Engineer: The site is a mostly helical surface where acids and arginines border nonpolar side chains, so a binder has to cover greasy patches without stranding charges. It belongs to an HTH cro/C1-type domain-containing protein from Eubacteriales, and our binder is a nanobody.

Target: METITTGKRLKALREDRGLSQSQLAKKADINSRVLQTYEQDDRDIAGAKLKTLLKVCVALECRLEDIVTDDETLALIAAYNRR

Starting nanobody: DVQLVESGGGLVQPGGSLRLSCAYSGSISDIYVMDWYRQAPGKERELVAGILTLKSLPADSTNYADSVKGRFTISRDSAKNTVYLQMNSLKPEDTAVYYCNALDVRGGATYDYWGQGTQVTVSS

Here is the predicted structure of the unmutated complex.
Amino acid sequence: METITTGKRLKALREDRGLSQSQLAKKADINSRVLQTYEQDDRDIAGAKLKTLLKVCVALECRLEDIVTDDETLALIAAYNRR
Amino acid sequence: DVQLVESGGGLVQPGGSLRLSCAYSGSISDIYVMDWYRQAPGKERELVAGILTLKSLPADSTNYADSVKGRFTISRDSAKNTVYLQMNSLKPEDTAVYYCNALDVRGGATYDYWGQGTQVTVSS
């Protein structure tokens, strides 16, 4: 099974919501070229500023754990949500 | 697959102590979060204590429900694949089935595993 990346998760969620890259960028108030770099795995969105990541999650109506793939980050999110 | 087996439950008088164990086994590489939950009859299951272990943290991070702080202590022995719940100064309201939960993370996804539970009864 191919390992899924943050970029692939981001793209899949965007397409599932019926949004183009430019539509998502506008909805999340982020630069569309930066969004492209996240989807292409040129830059990891999990390393973006927290506000940027959260704006994308709000625009996609998703949770952080739907995008993030790093094991320790997923564990931290789970621990955080359980409090 | 991952299997969790709780043990150490039983009948104890108020003010007594019990130590619960949760042994985990199966196809596991790393378990990052281990929690104890409890459920009394007619009540919702509630988190009692949790322990978070990460390579990026210098020590395990623990948390407790307010109702058990100062009385219960969670600990983990990774060499034995076991998490413990030391329960001191037990009260009748601690009576419940106690469940162990483990979070496994594989390939960018999380998987929760649950034990079948162990009964703790504190009778006055």
């Amino acid at each position: 099974m191919e390992t899924i990346t943050t970029g692939k998760r981001l793209k899949a969620l965007r397409e599932d919501r019926g949004l183009s890259q430019s539509q998502l960028a506008k909805k999340a108030d982020i630069n569309s070229r930066v969004l492209q770099t996240y989807e292409q795995d040129d830059r990891d969105i999990a390393g973006a500023k927290l506000k940027t990541l959260l704006k994308v999650c709000v625009a996609l109506e998703c949770r952080l754990e739907d995008i993030v793939t790093d094991d320790e980050t997923l564990a931290l999110i789970a621990a955080y949500n359980r409090r | 697959d991952v299997q969790l087996v709780e043990s150490g439950g039983g009948l104890v008088q108020p003010g007594g102590s019990l130590r619960l164990s949760c042994a985990y086994s199966g196809s596991i590489s790393d378990i990052y979060v281990m929690d104890w939950y409890r459920q009394a009859p007619g009540k919702e299951r509630e988190l009692v204590a949790g322990i978070l272990t990460l390579k990026s943290l210098p020590a395990d991070s623990t948390n407790y429900a307010d109702s058990v702080k100062g009385r219960f202590t969670i600990s983990r022995d990774s060499a034995k694949n076991t998490v413990y719940l030391q329960m001191n100064s037990l009260k009748p309201e601690d009576t419940a089935v106690y469940y162990c939960n483990a979070l496994d993370v594989r390939g960018g996804a999380t998987y929760d595993y649950w034990g079948q539970g162990t009964q703790v009864t504190v009778s006055s």

Analyst: All structures and binding effects here are computed predictions, and none is measured. Numbering runs sequentially along each chain. Each step makes substitutions in the nanobody and is compared with the template, the best design so far.

Engineer: Take G to V at position 108, in CDR3, where the glycine backbone hydrogen-bonds to target R9. Does predicted binding go down?

Analyst: Yes, it goes down. No reliable binding arrangement emerges. A branched side chain may crowd this turn or restrict its backbone.

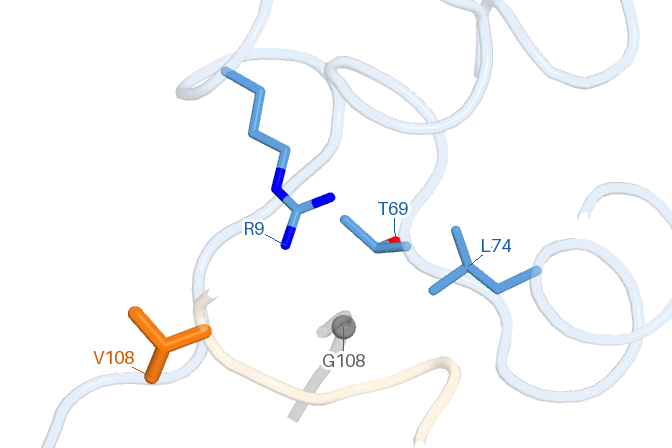
G to V at position 108, overlaid on the earlier design's pose near R9, T69 and L74, with the old side chain gray, the new one orange and target residues blue. The close-ups each come from a single predicted structure, whose polar contacts are dashed; the discussion ignores those that don't recur across predictions.

Engineer: With G to Y at position 108, replacing that same partner of R9, is the variant predicted to bind more tightly than the template?

Analyst: No, less tightly. Its placement is again uncertain. With both valine and tyrosine faring worse, the turn probably needs glycine's smallness or flexibility.

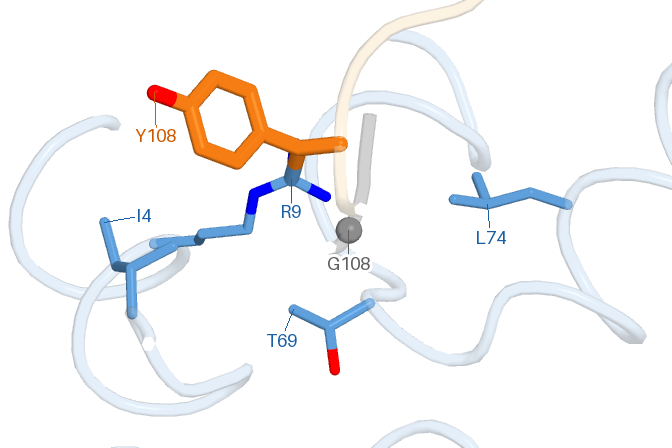
G to Y at position 108, with target I4, R9, T69 and L74.

Engineer: Next come Y to M at position 32 and S to K at position 56. In CDR1, Y32 rests on target D71, E72 and A75; in CDR2, S56 hydrogen-bonds to E72. Does the modelled grip weaken or strengthen?

Analyst: It weakens, and the complex is poorly defined. Lysine's charge suits E72 in principle, but it may not replace serine's short-range bonding. Losing the aromatic ring could also be responsible.

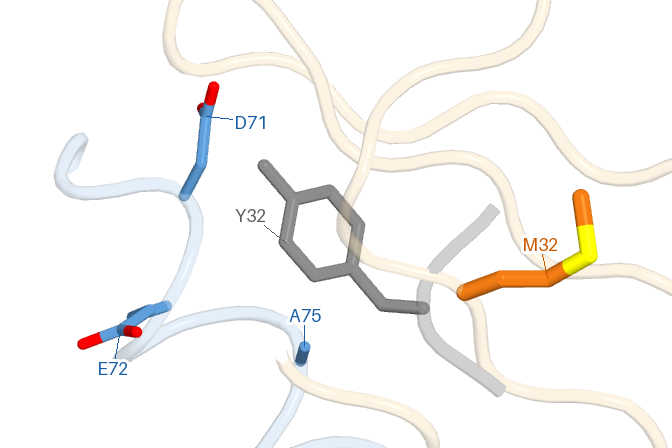
Y to M at position 32, with target D71, E72 and A75.

Engineer: What about S to H at position 56 and N to V at position 101? S56 bonds to target E72, and N101, in CDR3, to R82. Does predicted binding fall?

Analyst: Yes, it falls, with no dependable pose. Histidine may be too bulky, and valine's side chain cannot hydrogen-bond, but their effects are not separable.

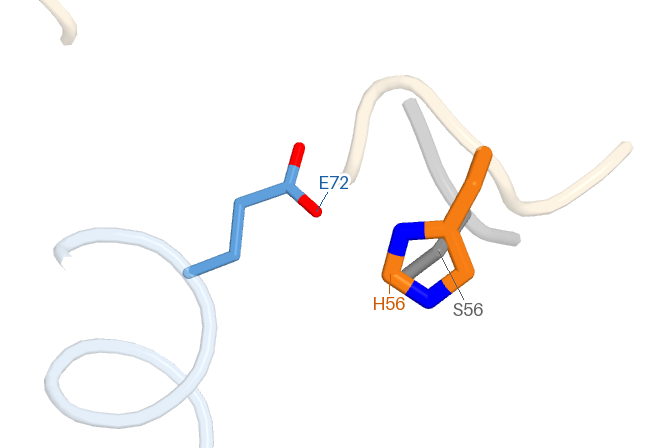
S to H at position 56, with target E72.

Engineer: Consider L to K at position 54, where the CDR2 leucine lies against target E72 and L76. Is tighter binding expected?

Analyst: No, far weaker. The nanobody finds no settled position. Despite the nearby acid, this spot probably calls for nonpolar packing against L76.

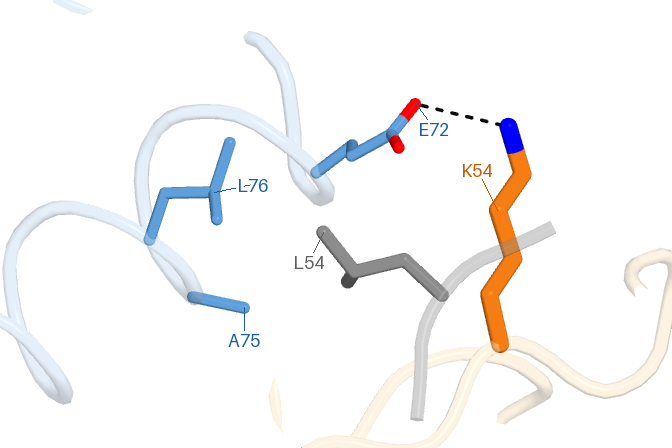
L to K at position 54, with target E72, A75 and L76.

Engineer: Now Y to K at position 32, K to D at 55, G to D at 108 and T to V at 110. Y32 covers target D71, E72 and A75, the backbones of K55 and G108 bond to E72 and R9 respectively, and T110 grazes L74. Which way does the modelled grip move?

Analyst: It weakens greatly, leaving the docking unclear. An acid near E72 and another loss of G108 are both plausible causes.

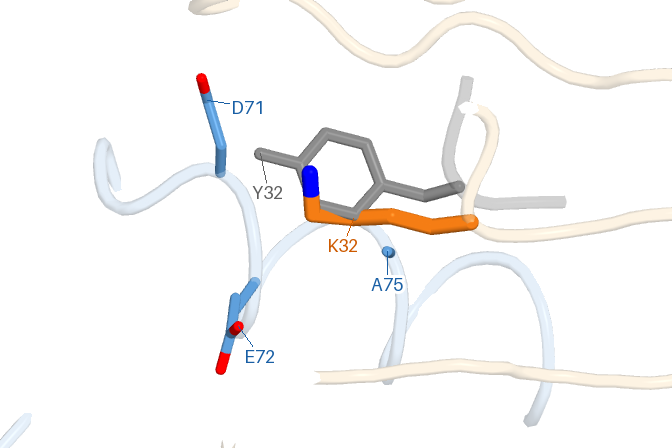
Y to K at position 32, with target D71, E72 and A75.

Engineer: With A to Y at position 109, replacing a CDR3 alanine that only brushes target R9 and L74, does predicted binding drop?

Analyst: No, it rises, and this becomes the template. Y109 reaches target I4. Elsewhere, nanobody L47 meets R82, L52 meets A75, and the G108 backbone bonds to D71. The ring probably adds buried surface and helps seat the loop.

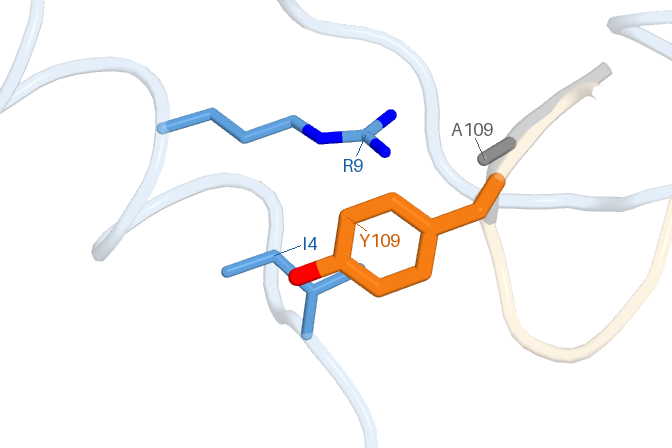
A to Y at position 109, with target I4 and R9.

Engineer: Try L to N at position 54 and N to Q at position 101. L54 touches target E72 and L76, and N101 bonds to R82. Is the modelled binding tighter?

Analyst: No, much looser. Q101 keeps the bond, but N54 loses L76. The backbone bonds from nanobody K55 and S56 to E72 disappear, as does the salt bridge from D112 to R82. Leucine may brace CDR2, though either substitution could contribute.

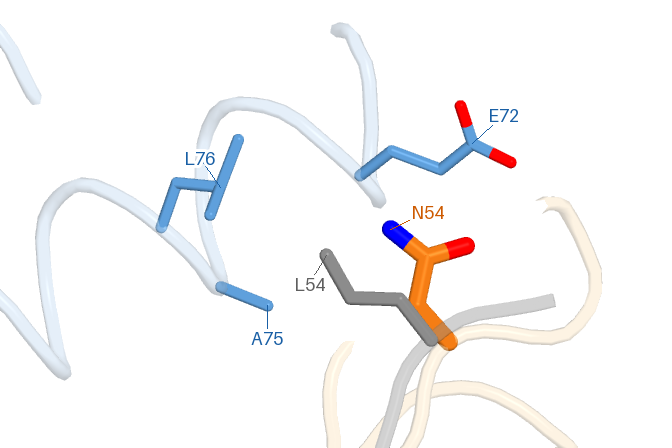
L to N at position 54, with target E72, A75 and L76.

Engineer: T110 now sits against target L74. Does T to E at position 110 weaken or strengthen the predicted grip?

Analyst: It weakens it. E110 only skims E65, L74 and A78, although nanobody Y32 gains contact with E72. A carboxylate likely suits neither the nonpolar patch nor the neighbouring acid.

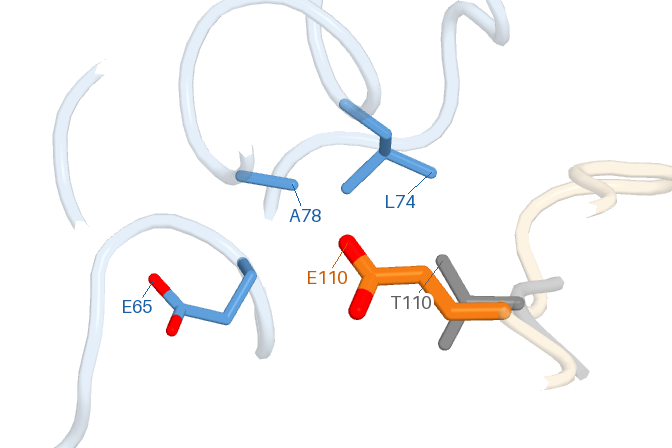
T to E at position 110, with target E65, L74 and A78.

Engineer: Combine D to S at position 35, L to V at 103, R to Q at 106 and T to Y at 110. D35, in CDR1, forms a salt bridge with target R82. L103 grazes A78 and R82, R106 grazes D71, and T110 rests on L74. Does expected binding decline?

Analyst: No, it improves, and all four enter the template. Y110 spreads over E65, L74 and A78 and hydrogen-bonds to the L74 backbone. S35 loses the salt bridge, while V103 and Q106 make only marginal contact. The ring's coverage is a plausible explanation, but it is not isolated.

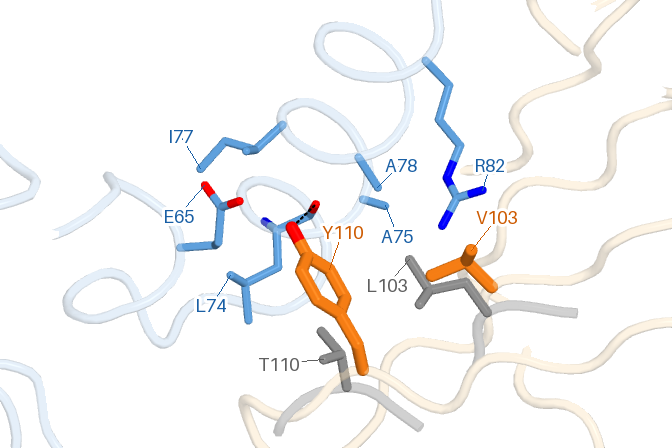
T to Y at position 110 and L to V at 103, with target E65, L74, A75, I77, A78 and R82.

Engineer: L to F at position 54 changes the side chain lying on target E72 and L76. Is this variant predicted to bind more tightly?

Analyst: No, far less tightly. F54 touches the same residues, so the contacts do not explain it. Leucine's shape may matter as well as its hydrophobicity.

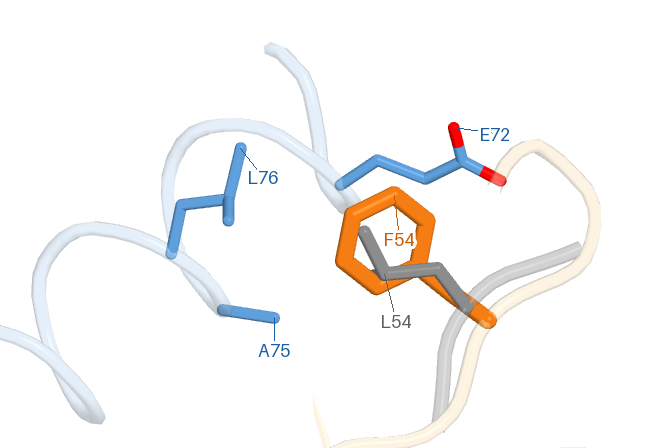
L to F at position 54, with target E72, A75 and L76.

Engineer: Then L to E at position 54 and V to Y at position 105. L54 meets target E72 and L76, while V105, in CDR3, nestles against D71, L74 and A75. What happens to the modelled grip?

Analyst: It weakens sharply, without a trustworthy pose. Glutamate could repel E72, and tyrosine could overfill valine's space.

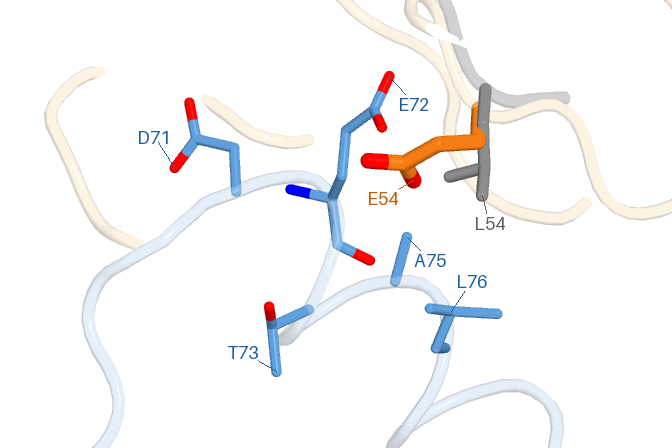
L to E at position 54, overlaid on the earlier design's pose, with target D71, E72, T73, A75 and L76.

Engineer: Take L to S at position 52, V to A at 105, G to E at 107 and Y to M at 109. L52 touches target A75, V105 touches D71, L74 and A75, the G107 backbone bonds to D71, and Y109 covers I4. Does predicted binding go down?

Analyst: Yes, a long way, and the arrangement becomes uncertain. The set trims packing side chains and puts an acid near D71, any of which might be costly.

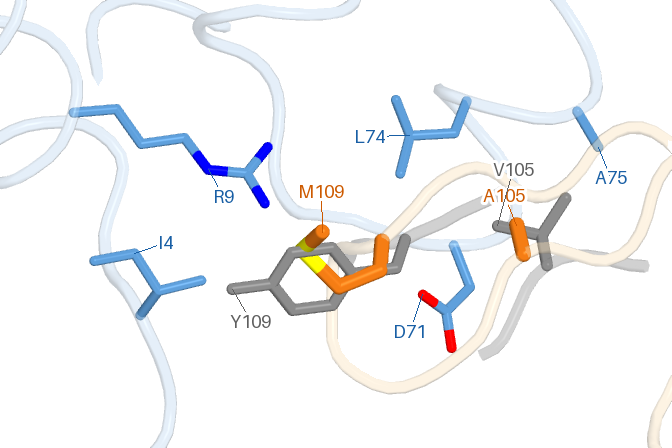
V to A at position 105 and Y to M at 109, with target I4, R9, D71, L74 and A75.

Engineer: Now I to N at position 31 and S to D at position 35, both in CDR1. I31 lies against target D71 and E72, and S35 hardly reaches R82. Is tighter binding expected?

Analyst: Yes, tighter, so the template takes both. D35 restores the salt bridge, and N31 keeps the same neighbours. Nanobody V33 gains A78, and N63 bonds to R82 as N101 lets go. Charge pairing and a polar residue beside the acids could each help.

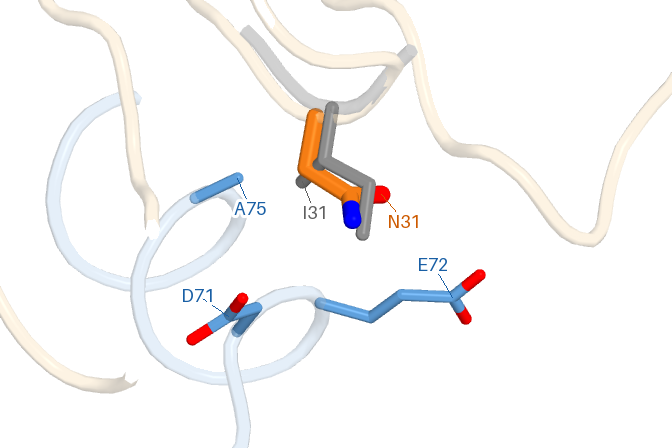
I to N at position 31, with target D71, E72 and A75.

Engineer: Consider N to Y at position 31, I to L at 51, K to R at 55 and Y to R at 109. N31 contacts target D71 and E72, I51 brushes R82, the K55 backbone bonds to E72, and Y109 meets I4. Is the predicted grip weaker or stronger?

Analyst: Much weaker. Y31 keeps its neighbours, but L51 has no consistent contact and R55 loses the backbone bond. R109 lies close to target R9, so repulsion may contribute.

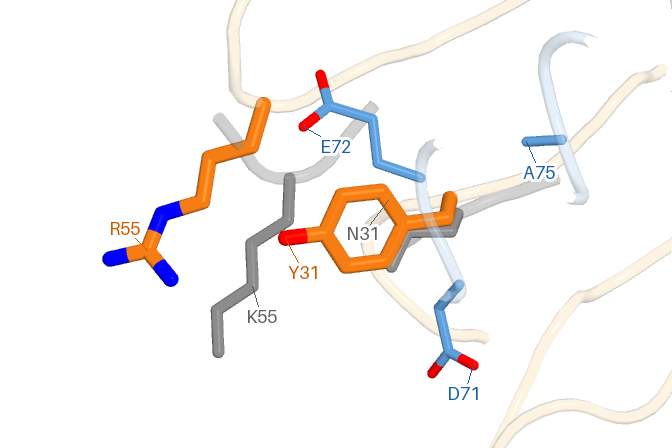
N to Y at position 31 and K to R at 55, with target D71, E72 and A75.

Engineer: What of G to N at position 50 and Y to F at position 110? G50 skims target R82; Y110 covers E65, L74 and A78 and bonds to the L74 backbone. Does modelled binding fall?

Analyst: No, it stays about level, and the template is unchanged. F110 keeps the packing without the hydrogen bond. N50 remains marginal, and nanobody N101 replaces N63 in bonding to R82. The ring seems to matter more than its hydroxyl, unless N50 compensates.

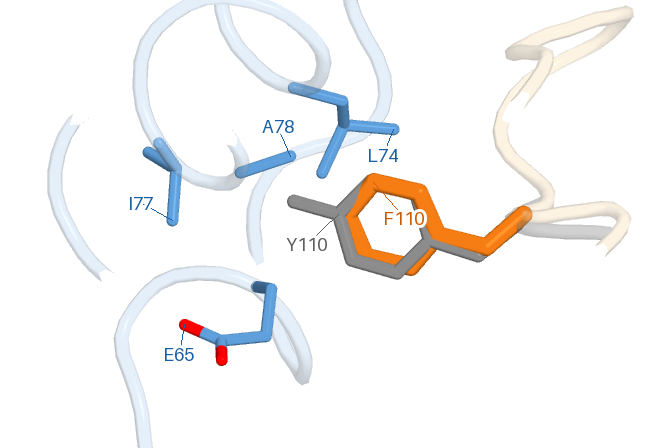
Y to F at position 110, with target E65, L74, I77 and A78.

Engineer: Next, V to L at position 33 and V to L at position 103. V33 rests on target A78 and A79, and V103 grazes A78. Is the variant predicted to bind more tightly?

Analyst: Yes, more tightly, and both join the template. L33 extends to A75, and L103 lies against R82. Framework S61 and N63 now hydrogen-bond to target R83, while N63 loses its R82 bond and D35 some packing. The longer side chains probably fill gaps along the helix together.

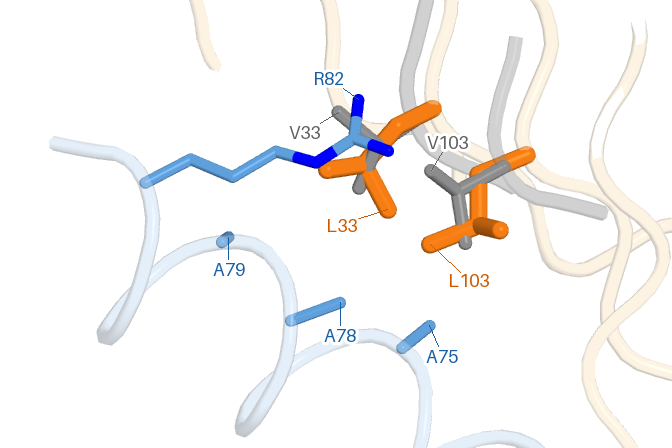
V to L at positions 33 and 103, with target A75, A78, A79 and R82.

Engineer: Take L to T at position 33 and L to F at position 54. L33 spans target A75, A78 and A79, and L54 touches E72 and L76. Does the expected grip weaken or strengthen?

Analyst: It weakens greatly. T33 trades the alanine packing for a hydrogen bond to R82, and F54 keeps its neighbours. Nanobody D35 regains packing on R82, but K55 loses its backbone bond to E72, and bonds from S61 and N63 to R83 go. F54 is already very costly alone, so threonine's share is unclear.

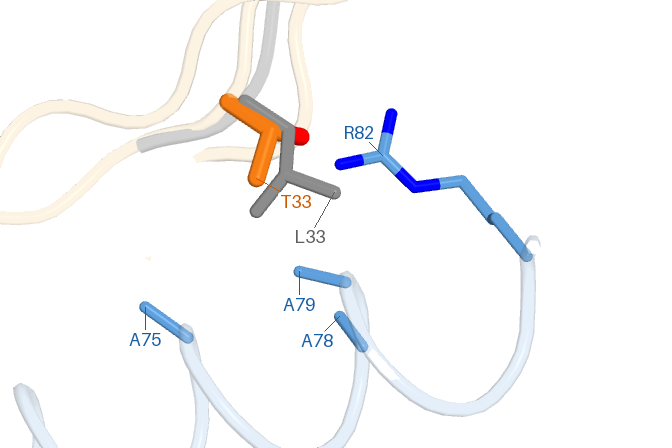
L to T at position 33, with target A75, A78, A79 and R82.

Engineer: Which design is best overall?

Analyst: The template with leucines at 33 and 103. It has a confidently modelled interface and is predicted to bind far better than the start. It carries N31, L33, Q106, Y109 and Y110, with D35 and L103 restored.

Final nanobody: DVQLVESGGGLVQPGGSLRLSCAYSGSISDNYLMDWYRQAPGKERELVAGILTLKSLPADSTNYADSVKGRFTISRDSAKNTVYLQMNSLKPEDTAVYYCNALDVQGGYYYDYWGQGTQVTVSS

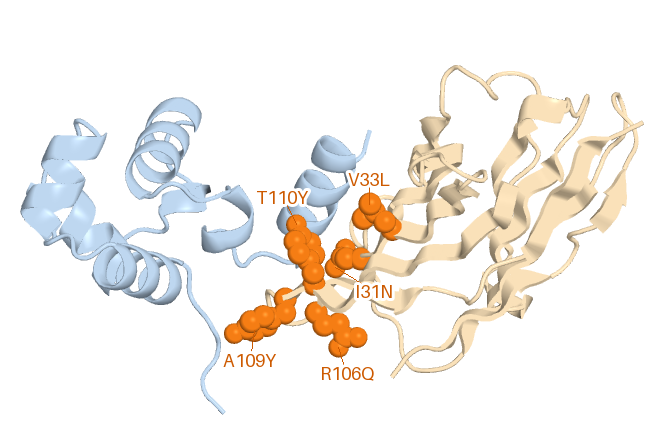
The whole final complex, with the target pale blue, the nanobody pale orange and side chains that differ from the start as orange spheres.

Engineer: So what does this target want from a binder?

Analyst: The predictions favor fitted nonpolar packing with polar bonds around it. Nanobody L33, L52, L54 and V105 cover the target helix, and leucine at 54 outperforms every alternative considered. Aromatic rings suit 109, against target I4, and 110, over L74 and A78. Target R82 takes an acid at 35, a hydrogen bond from N101 and packing from L103, while framework S61 and N63 hold R83. The acids D71 and E72 are met by N31, S56 and backbone bonds from the loops. The predictions argue against replacing G108 or L54, and suggest avoiding acids near target E65, D71 or E72 and positive charge near R9.